The target is a GAF domain-containing protein from Acetobacteraceae.

Target sequence: MMATDFAPNFNKRPDPSSALCSLAAITAHELSPVSVLKSLEDGLATTFGYILLTVLVYDAEMRTLRRIFSTRPDINPVGGTKPVTESDWMKRVLGRGIPYIGYSREDLESVFFDHEVLWSIGCESVLNMPIVDAGKVLGSINMLHGPGWYSPEDIPTARVFAQLMVPLLLRS

Starting minibinder: MTEKEFIKLRRKFIRENGSIYFKNIKQFYKLIYEFFKEKVDDEKEQKYYYKLFIEYLDKKTSV

Backbone model:
Amino acid sequence: MMATDFAPNFNKRPDPSSALCSLAAITAHELSPVSVLKSLEDGLATTFGYILLTVLVYDAEMRTLRRIFSTRPDINPVGGTKPVTESDWMKRVLGRGIPYIGYSREDLESVFFDHEVLWSIGCESVLNMPIVDAGKVLGSINMLHGPGWYSPEDIPTARVFAQLMVPLLLRS
Amino acid sequence: MTEKEFIKLRRKFIRENGSIYFKNIKQFYKLIYEFFKEKVDDEKEQKYYYKLFIEYLDKKTSV
Repeated sequence: MMATDFAPNFNKRPDPSSALCSLAAITAHELSPVSVLKSLEDGLATTFGYILLTVLVYDAEMRTLRRIFSTRPDINPVGGTKPVTESDWMKRVLGRGIPYIGYSREDLESVFFDHEVLWSIGCESVLNMPIVDAGKVLGSINMLHGPGWYSPEDIPTARVFAQLMVPLLLRS
Repeated sequence: MTEKEFIKLRRKFIRENGSIYFKNIKQFYKLIYEFFKEKVDDEKEQKYYYKLFIEYLDKKTSV
């Protein structure tokens, strides 16, 4: 009986080396947000894939949260200040710097108040990767895709991408 | 109003006004208050559902 043997590892990831090297090179010589964010966008698309990618910048002292990048600015606008809520997600990802993975429509519903918009474009899973510098959370990279798209095996590579964003976020 | 009715109205409000959350959060909260003021006659009930909506939002986030 093979039904359970089809376990979907459809997320076997390409080698991220070229994407990581390109991003590292850009951050070493250019701290233009446009160039860095474009390189991140391309690298994450080739390495993981996503339906929606956003990047948040977080300032714990000022309690501010801003979206500085979105592949769908029509539904997730760039700019403006978002509330820092008392949610379990905020405490986990932005408070403690621990990645979150949601696997299903129901997981998105439990975490995101605007889950119906996310569902409408096909998002049913998420990887929220905090960007951390010396224990201080500076923001997060947020990738969303269809059901079960992200897994814990993605975290080490996603963390490297997040670490490469630190120079940009420190100068923001 | 019943819990079911409140949830239905909350979902409707978010569908119709959700983008304002990201553009002007103070305006978003004001619109929530005005929405329940329009839908509910009793002032105590208006404040209760406004508070319940704000509490719902405070337990969630967005990407």

Nothing here was measured: all structures and all effects on binding are computed predictions.

The first step was T61P, in the binder's C-terminal loop. T61 packed on the target's W89 and F112 and formed backbone hydrogen bonds with its V111 and F113. Predicted affinity decreased, so the starting design remained the running best. Proline kept the packing but lost the bond to V111, probably because it has no backbone NH to donate.

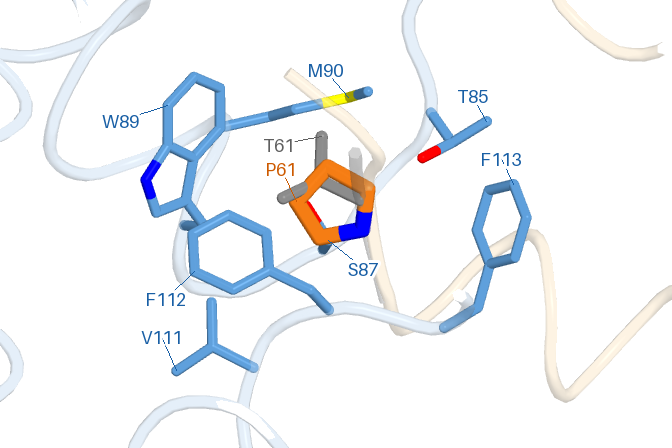
T61P near target W89, V111, F112 and F113, with the old side chain gray, the new one orange and target residues blue. These views use one predicted model apiece and draw its polar contacts as dashes; the text counts only contacts that most of the models share.

The next step paired F22Y with D58I. The binder's loop residue F22 lay against target R67, P77, K82 and F113, while D58, in helix 3, hydrogen-bonded to the target backbone at E86 and S87. Predicted affinity was far lower. Y22 gained a hydrogen bond to K82 but left P77 and F113, and I58 held only a backbone bond to target T85. Either set of losses could have been responsible.

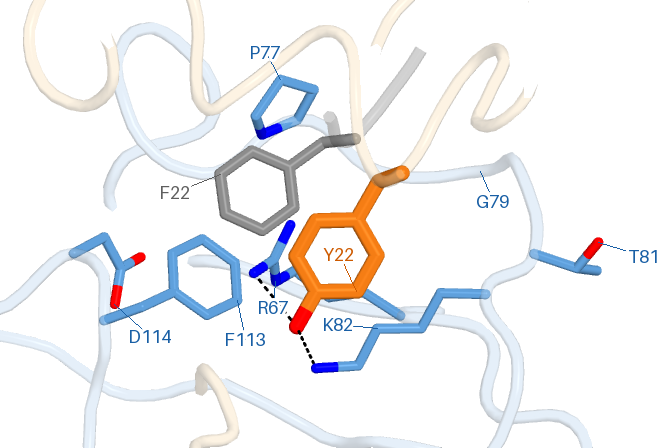
F22Y beside target R67, P77, K82 and F113.

R11A and L57Y were then tried together. On the binder, R11 in helix 1 formed a salt bridge with target E116, and L57 in helix 3 rested on target F113. The pair underperformed badly in silico. Alanine could not keep the salt bridge, while tyrosine still reached F113. The missing charge is a plausible cause, though the added bulk at 57 may also have mattered.

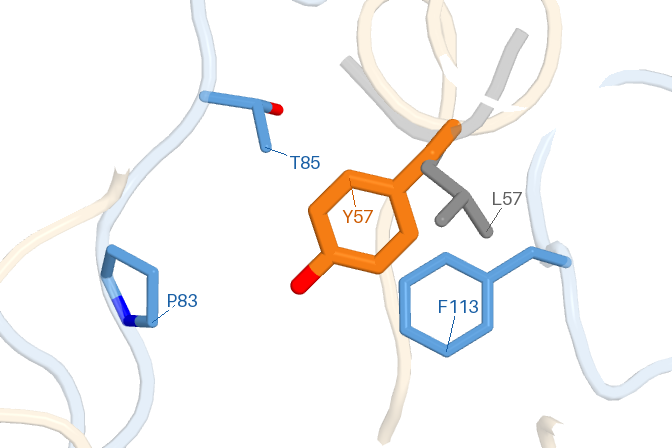
L57Y with target P83, T85 and F113.

The swap I25Y altered a residue in binder helix 2 that touched only the target's P83. Predicted affinity increased, and this became the running best. Tyrosine covered both K82 and P83, suggesting that a broad ring suits the surface formed by a proline and the hydrocarbon stem of a lysine. Nearby, binder F22 gained target L56 while leaving P77 and F113.

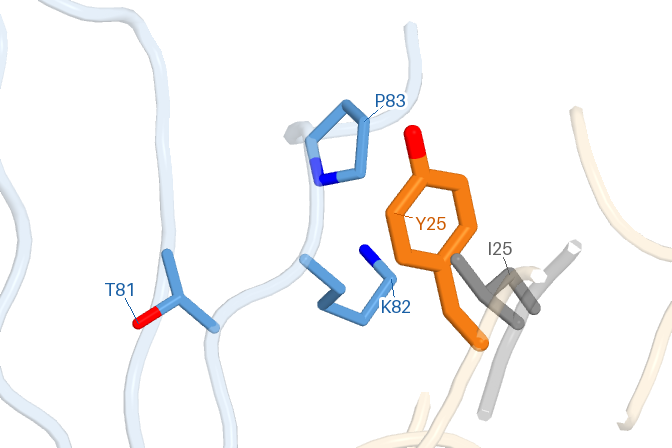
I25Y next to target T81, K82 and P83.

K8E came with T61I. The binder's K8, in helix 1, had no lasting partner, whereas T61 lay on target W89 and F112. Predicted binding was essentially unchanged, and neither swap was kept. E8 also stayed clear of the target. I61 preserved both backbone bonds and added packing on target M90 and V111, but those extra contacts brought no net gain in this pairing.

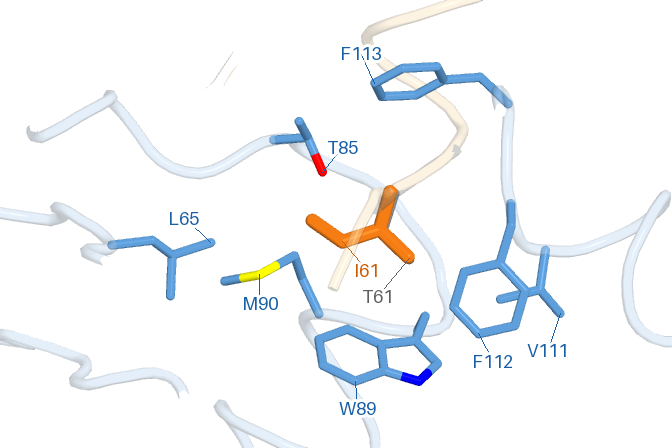
T61I among target W89, M90, V111 and F112.

Another step combined S19G, where serine in binder helix 1 touched target P77, with L57V, where leucine met target F113. Predicted binding was reduced. Valine still packed on F113, but glycine only grazed target I75 and P77. Glycine removes a side chain and tends to loosen helices, which may account for the drop.

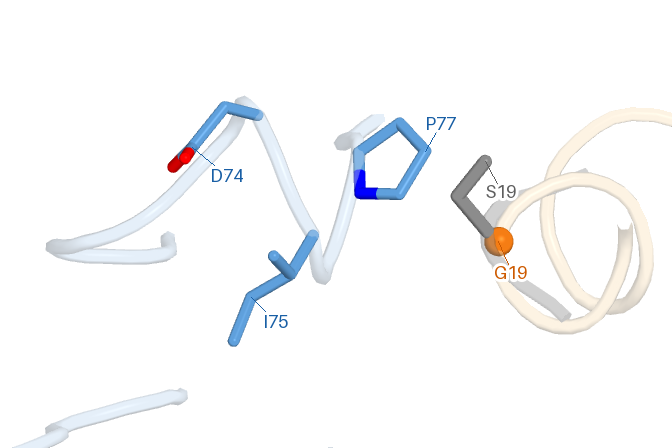
S19G near target D74, I75 and P77.

L57V and T61I were next combined, replacing the binder's leucine on target F113 and its threonine on target W89 and F112. This design outperformed the running best in silico, and both swaps were carried forward alongside Y25. V57 stayed on F113, and I61 again added M90 and V111 without giving up its backbone bonds. A fuller hydrophobic fit is a reasonable explanation, but neither swap was tested alone. Their earlier appearances show how much an outcome can depend on the accompanying change.

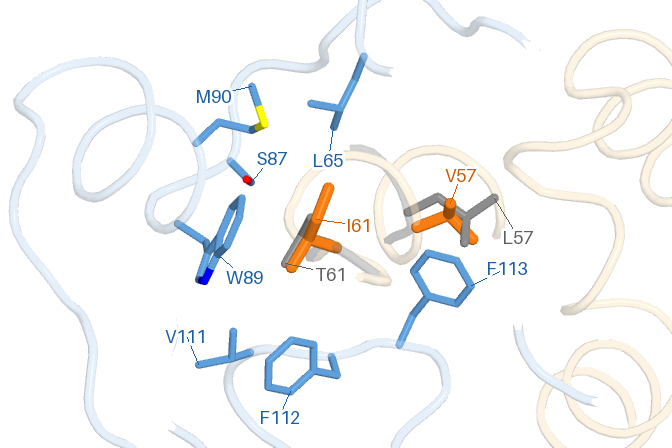
T61I and L57V with target W89, M90, V111, F112 and F113.

Two binder lysines changed in K23R and K59Y. K23, in a loop, packed on target P77, and K59, in helix 3, only brushed target S87 and D88. Predicted affinity was lower. R23 exchanged the proline contact for a hydrogen bond to the backbone of target V78, while Y59 found little to touch. An exposed hydrogen bond competes with water and may have been a poor replacement for packing.

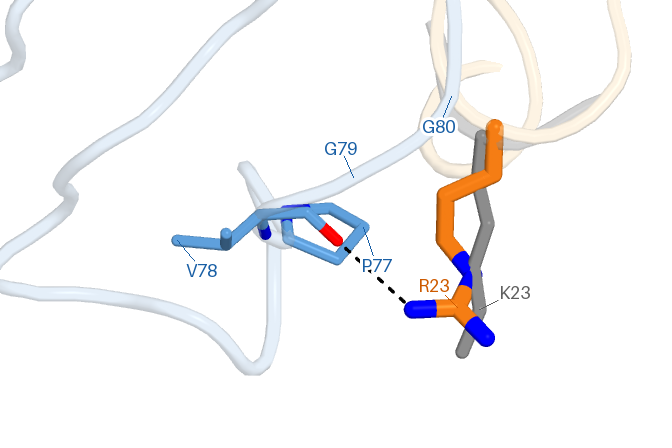
K23R beside target P77, V78 and G79.

I61H and S62P changed neighbors in the binder's C-terminal loop. I61 contacted target W89, M90, V111 and F112, and S62 hydrogen-bonded to target R67 and D114 while touching F113. Predicted affinity decreased sharply. Histidine lost its packing on V111 and F112 and the backbone bond to F113, and proline made almost no contact. Binder V63 shifted too, so the pair probably disturbed the seating of the whole tail.

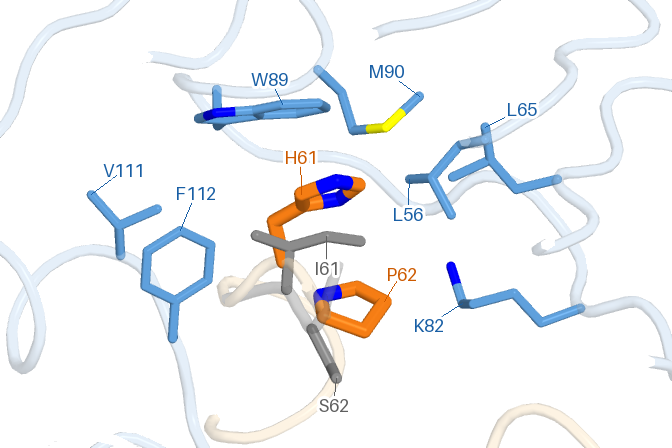
I61H and S62P among target W89, M90, V111 and F112.

The following step joined F22S and S62V. By then, binder F22 packed against target L56, L65, R66, R67 and K82, and S62 had its hydrogen bonds to target R67 and D114. These swaps were expected to reduce affinity greatly. S22 offered a single hydrogen bond to R67 in place of all that packing, and V62 touched target F113 and D114 without bonding to them. Losing a large ring and a well-placed hydroxyl could each have been costly.

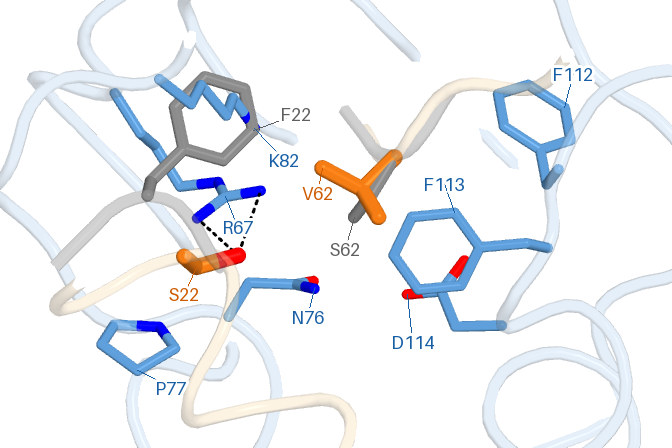
F22S and S62V near target R67, K82, F113 and D114.

R15K replaced an arginine in binder helix 1 that, in the running best, only skimmed target E116 and V117. Predicted affinity held level, and the swap was not adopted. Lysine kept the charge and a faint contact with V117, so there was apparently little to gain or lose.

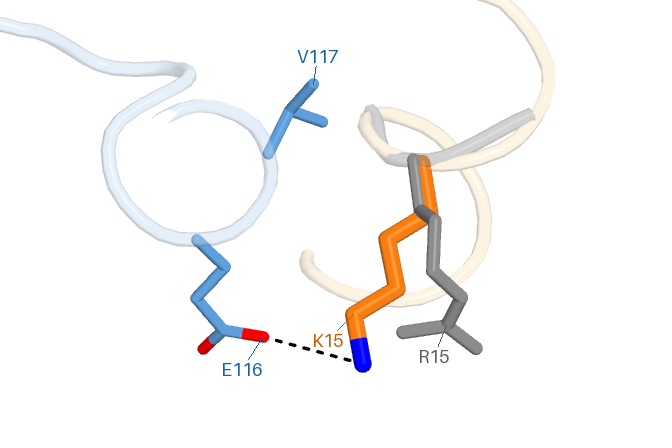
R15K with target E116 and V117.

Y56F removed the hydroxyl from a tyrosine in binder helix 3 that leaned on target F113. The variant performed about as well in silico, and the running best kept tyrosine. Phenylalanine made the same contact, suggesting that the ring did the work.

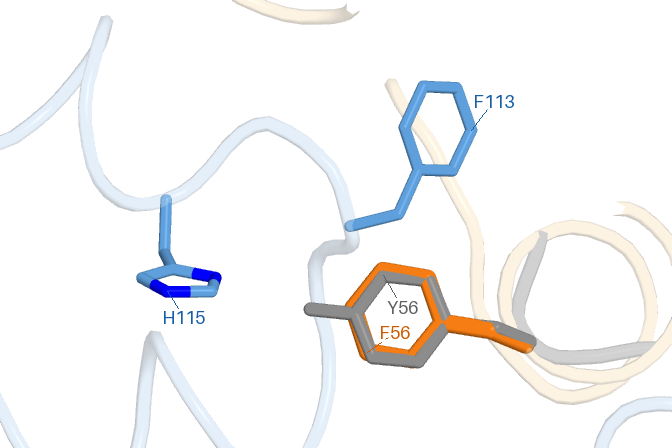
Y56F beside target F113 and H115.

Y56F was then paired with R11K, changing both that ring on target F113 and the binder arginine that packed and formed a salt bridge with target E116. Predicted binding was again effectively unchanged, and neither swap was retained. K11 kept both interactions, and F56 stayed on F113. Either positive side chain seemed able to serve the glutamate.

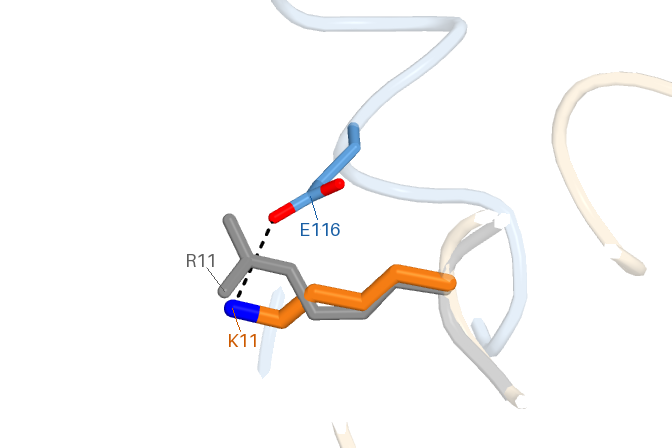
R11K facing target E116.

V63W enlarged the binder's terminal residue. Valine packed against target L56, W89, F112 and N142, with its backbone hydrogen-bonded to target T54 and R67. Predicted affinity was much lower. Tryptophan kept F112 and N142 and found target L118 and D114, but lost L56, W89 and the bond to T54. It was probably too large for the recess that valine occupied.

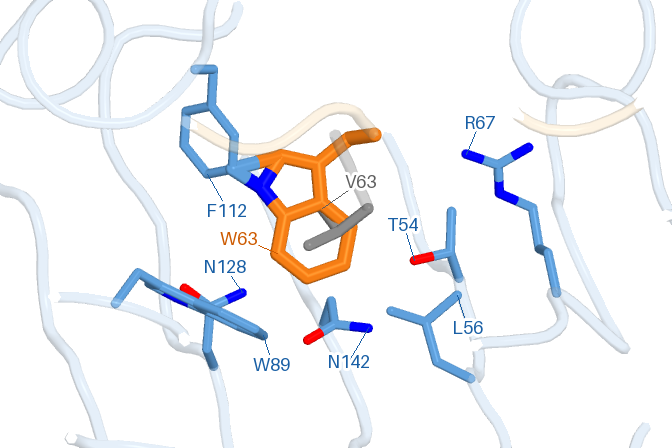
V63W among target T54, L56, R67, W89, F112 and N142.

With Y25M, a flexible chain replaced the binder ring that spanned target K82 and P83. The variant underperformed by a wide margin in silico. Methionine touched only P83, as the original isoleucine had. Both comparisons suggest that covering K82 as well was what made tyrosine useful.

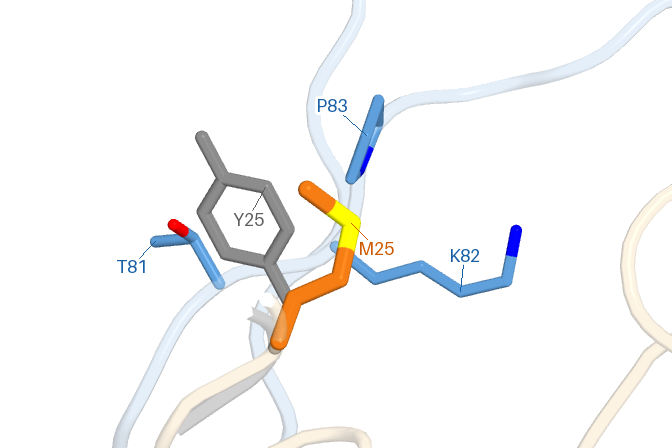
Y25M next to target T81, K82 and P83.

V63H put a polar ring in place of the binder valine seated among target L56, W89, F112 and N142. Predicted affinity fell steeply. Of those packing partners histidine kept only F112, turning toward target L118 and D114, and binder S62 lost its bond to D114. Like tryptophan, it also gave up the bond to target T54, pointing to a site that prefers a compact hydrophobic residue.

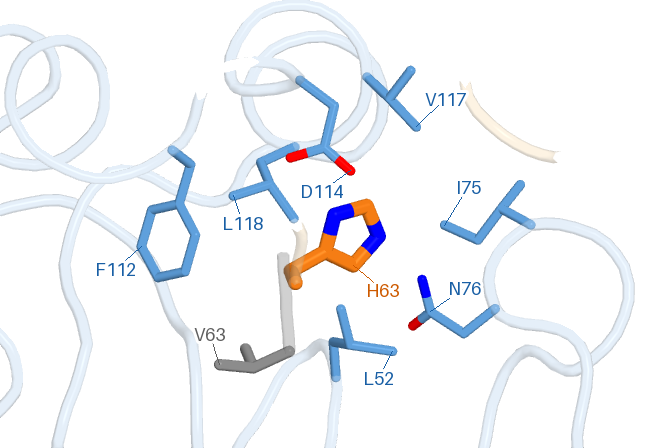
V63H near target F112, D114, V117 and L118.

G18S added a side chain at a position in binder helix 1 that had no steady contact with the target. This swap was expected to enhance affinity and joined the running best. Serine only grazed target F113, D114 and V117, so contacts hardly explain the gain. Replacing a flexible glycine may have steadied the helix.

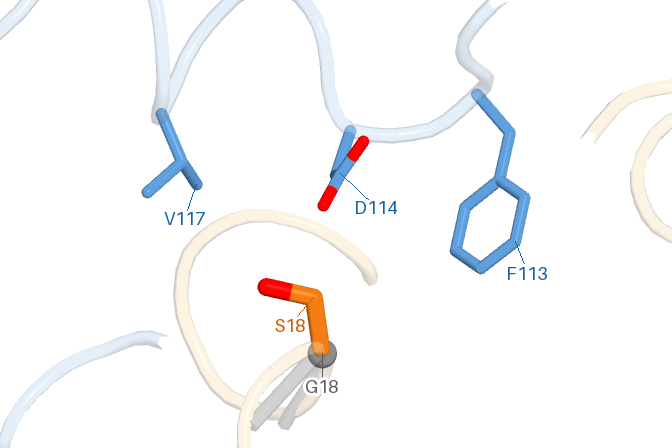
G18S with target F113, D114 and V117.

K59Q neutralized a lysine in binder helix 3 that lay loosely beside target E86, S87 and D88. Predicted affinity stayed about the same, and lysine was kept. Glutamine was similarly peripheral, which suggests that the charge contributed little despite the acidic neighbors.

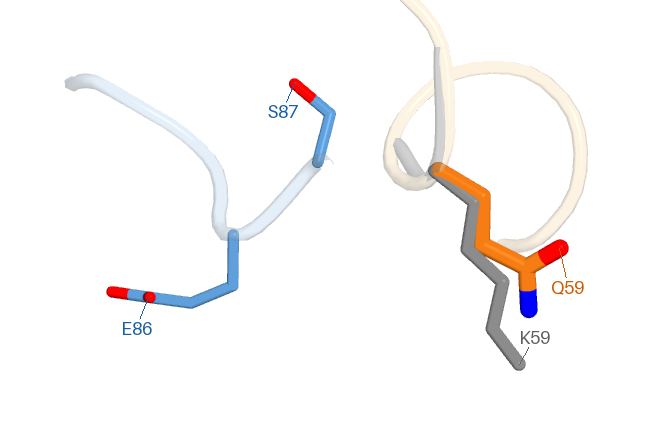
K59Q beside target E86 and S87.

The best design overall carried G18S, I25Y, L57V and T61I. It far outperformed the start in silico, and its interface was predicted with confidence.

Final sequence: MTEKEFIKLRRKFIRENSSIYFKNYKQFYKLIYEFFKEKVDDEKEQKYYYKLFIEYVDKKISV

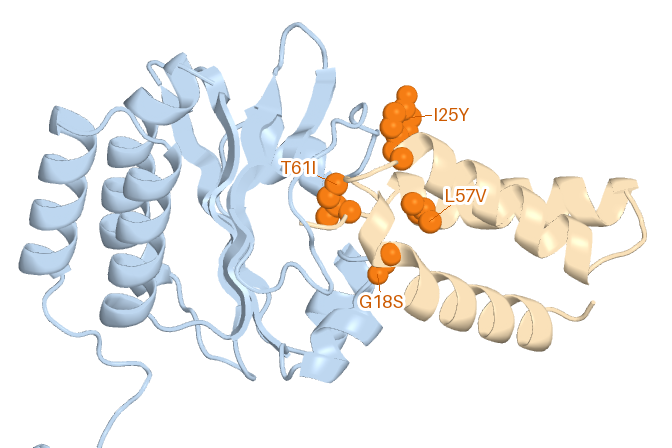
The final complex, with the target pale blue, the binder pale orange and side chains that differ from the start shown as orange spheres.

For this target, the predictions favor a binder whose C-terminal tail fits closely. That means a hydrophobic residue at 61, with its backbone free to bond to target V111 and F113, a small hydrogen-bonding residue at 62 near target D114, and a compact valine at 63 among target L56, W89 and F112. Proline in this tail and large rings at its tip are best avoided.

Elsewhere, they favor phenylalanine at 22 against the target's L56 and L65 to R67, tyrosine at 25 across target K82 and P83, and a positive charge at 11 for target E116. Target F113 is a hub, contacted by binder I14, Y21, F28, Y56 and V57 as well as the tail, so nonpolar surface suits that face. Serine is preferred to glycine at 18 and possibly at 19, while conservative swaps at 15, 56 and 59 made little predicted difference. Trading established packing for a lone hydrogen bond was disfavored, although the evidence for that, and for the preferences at 11, 22, 61 and 62, rests largely on paired swaps.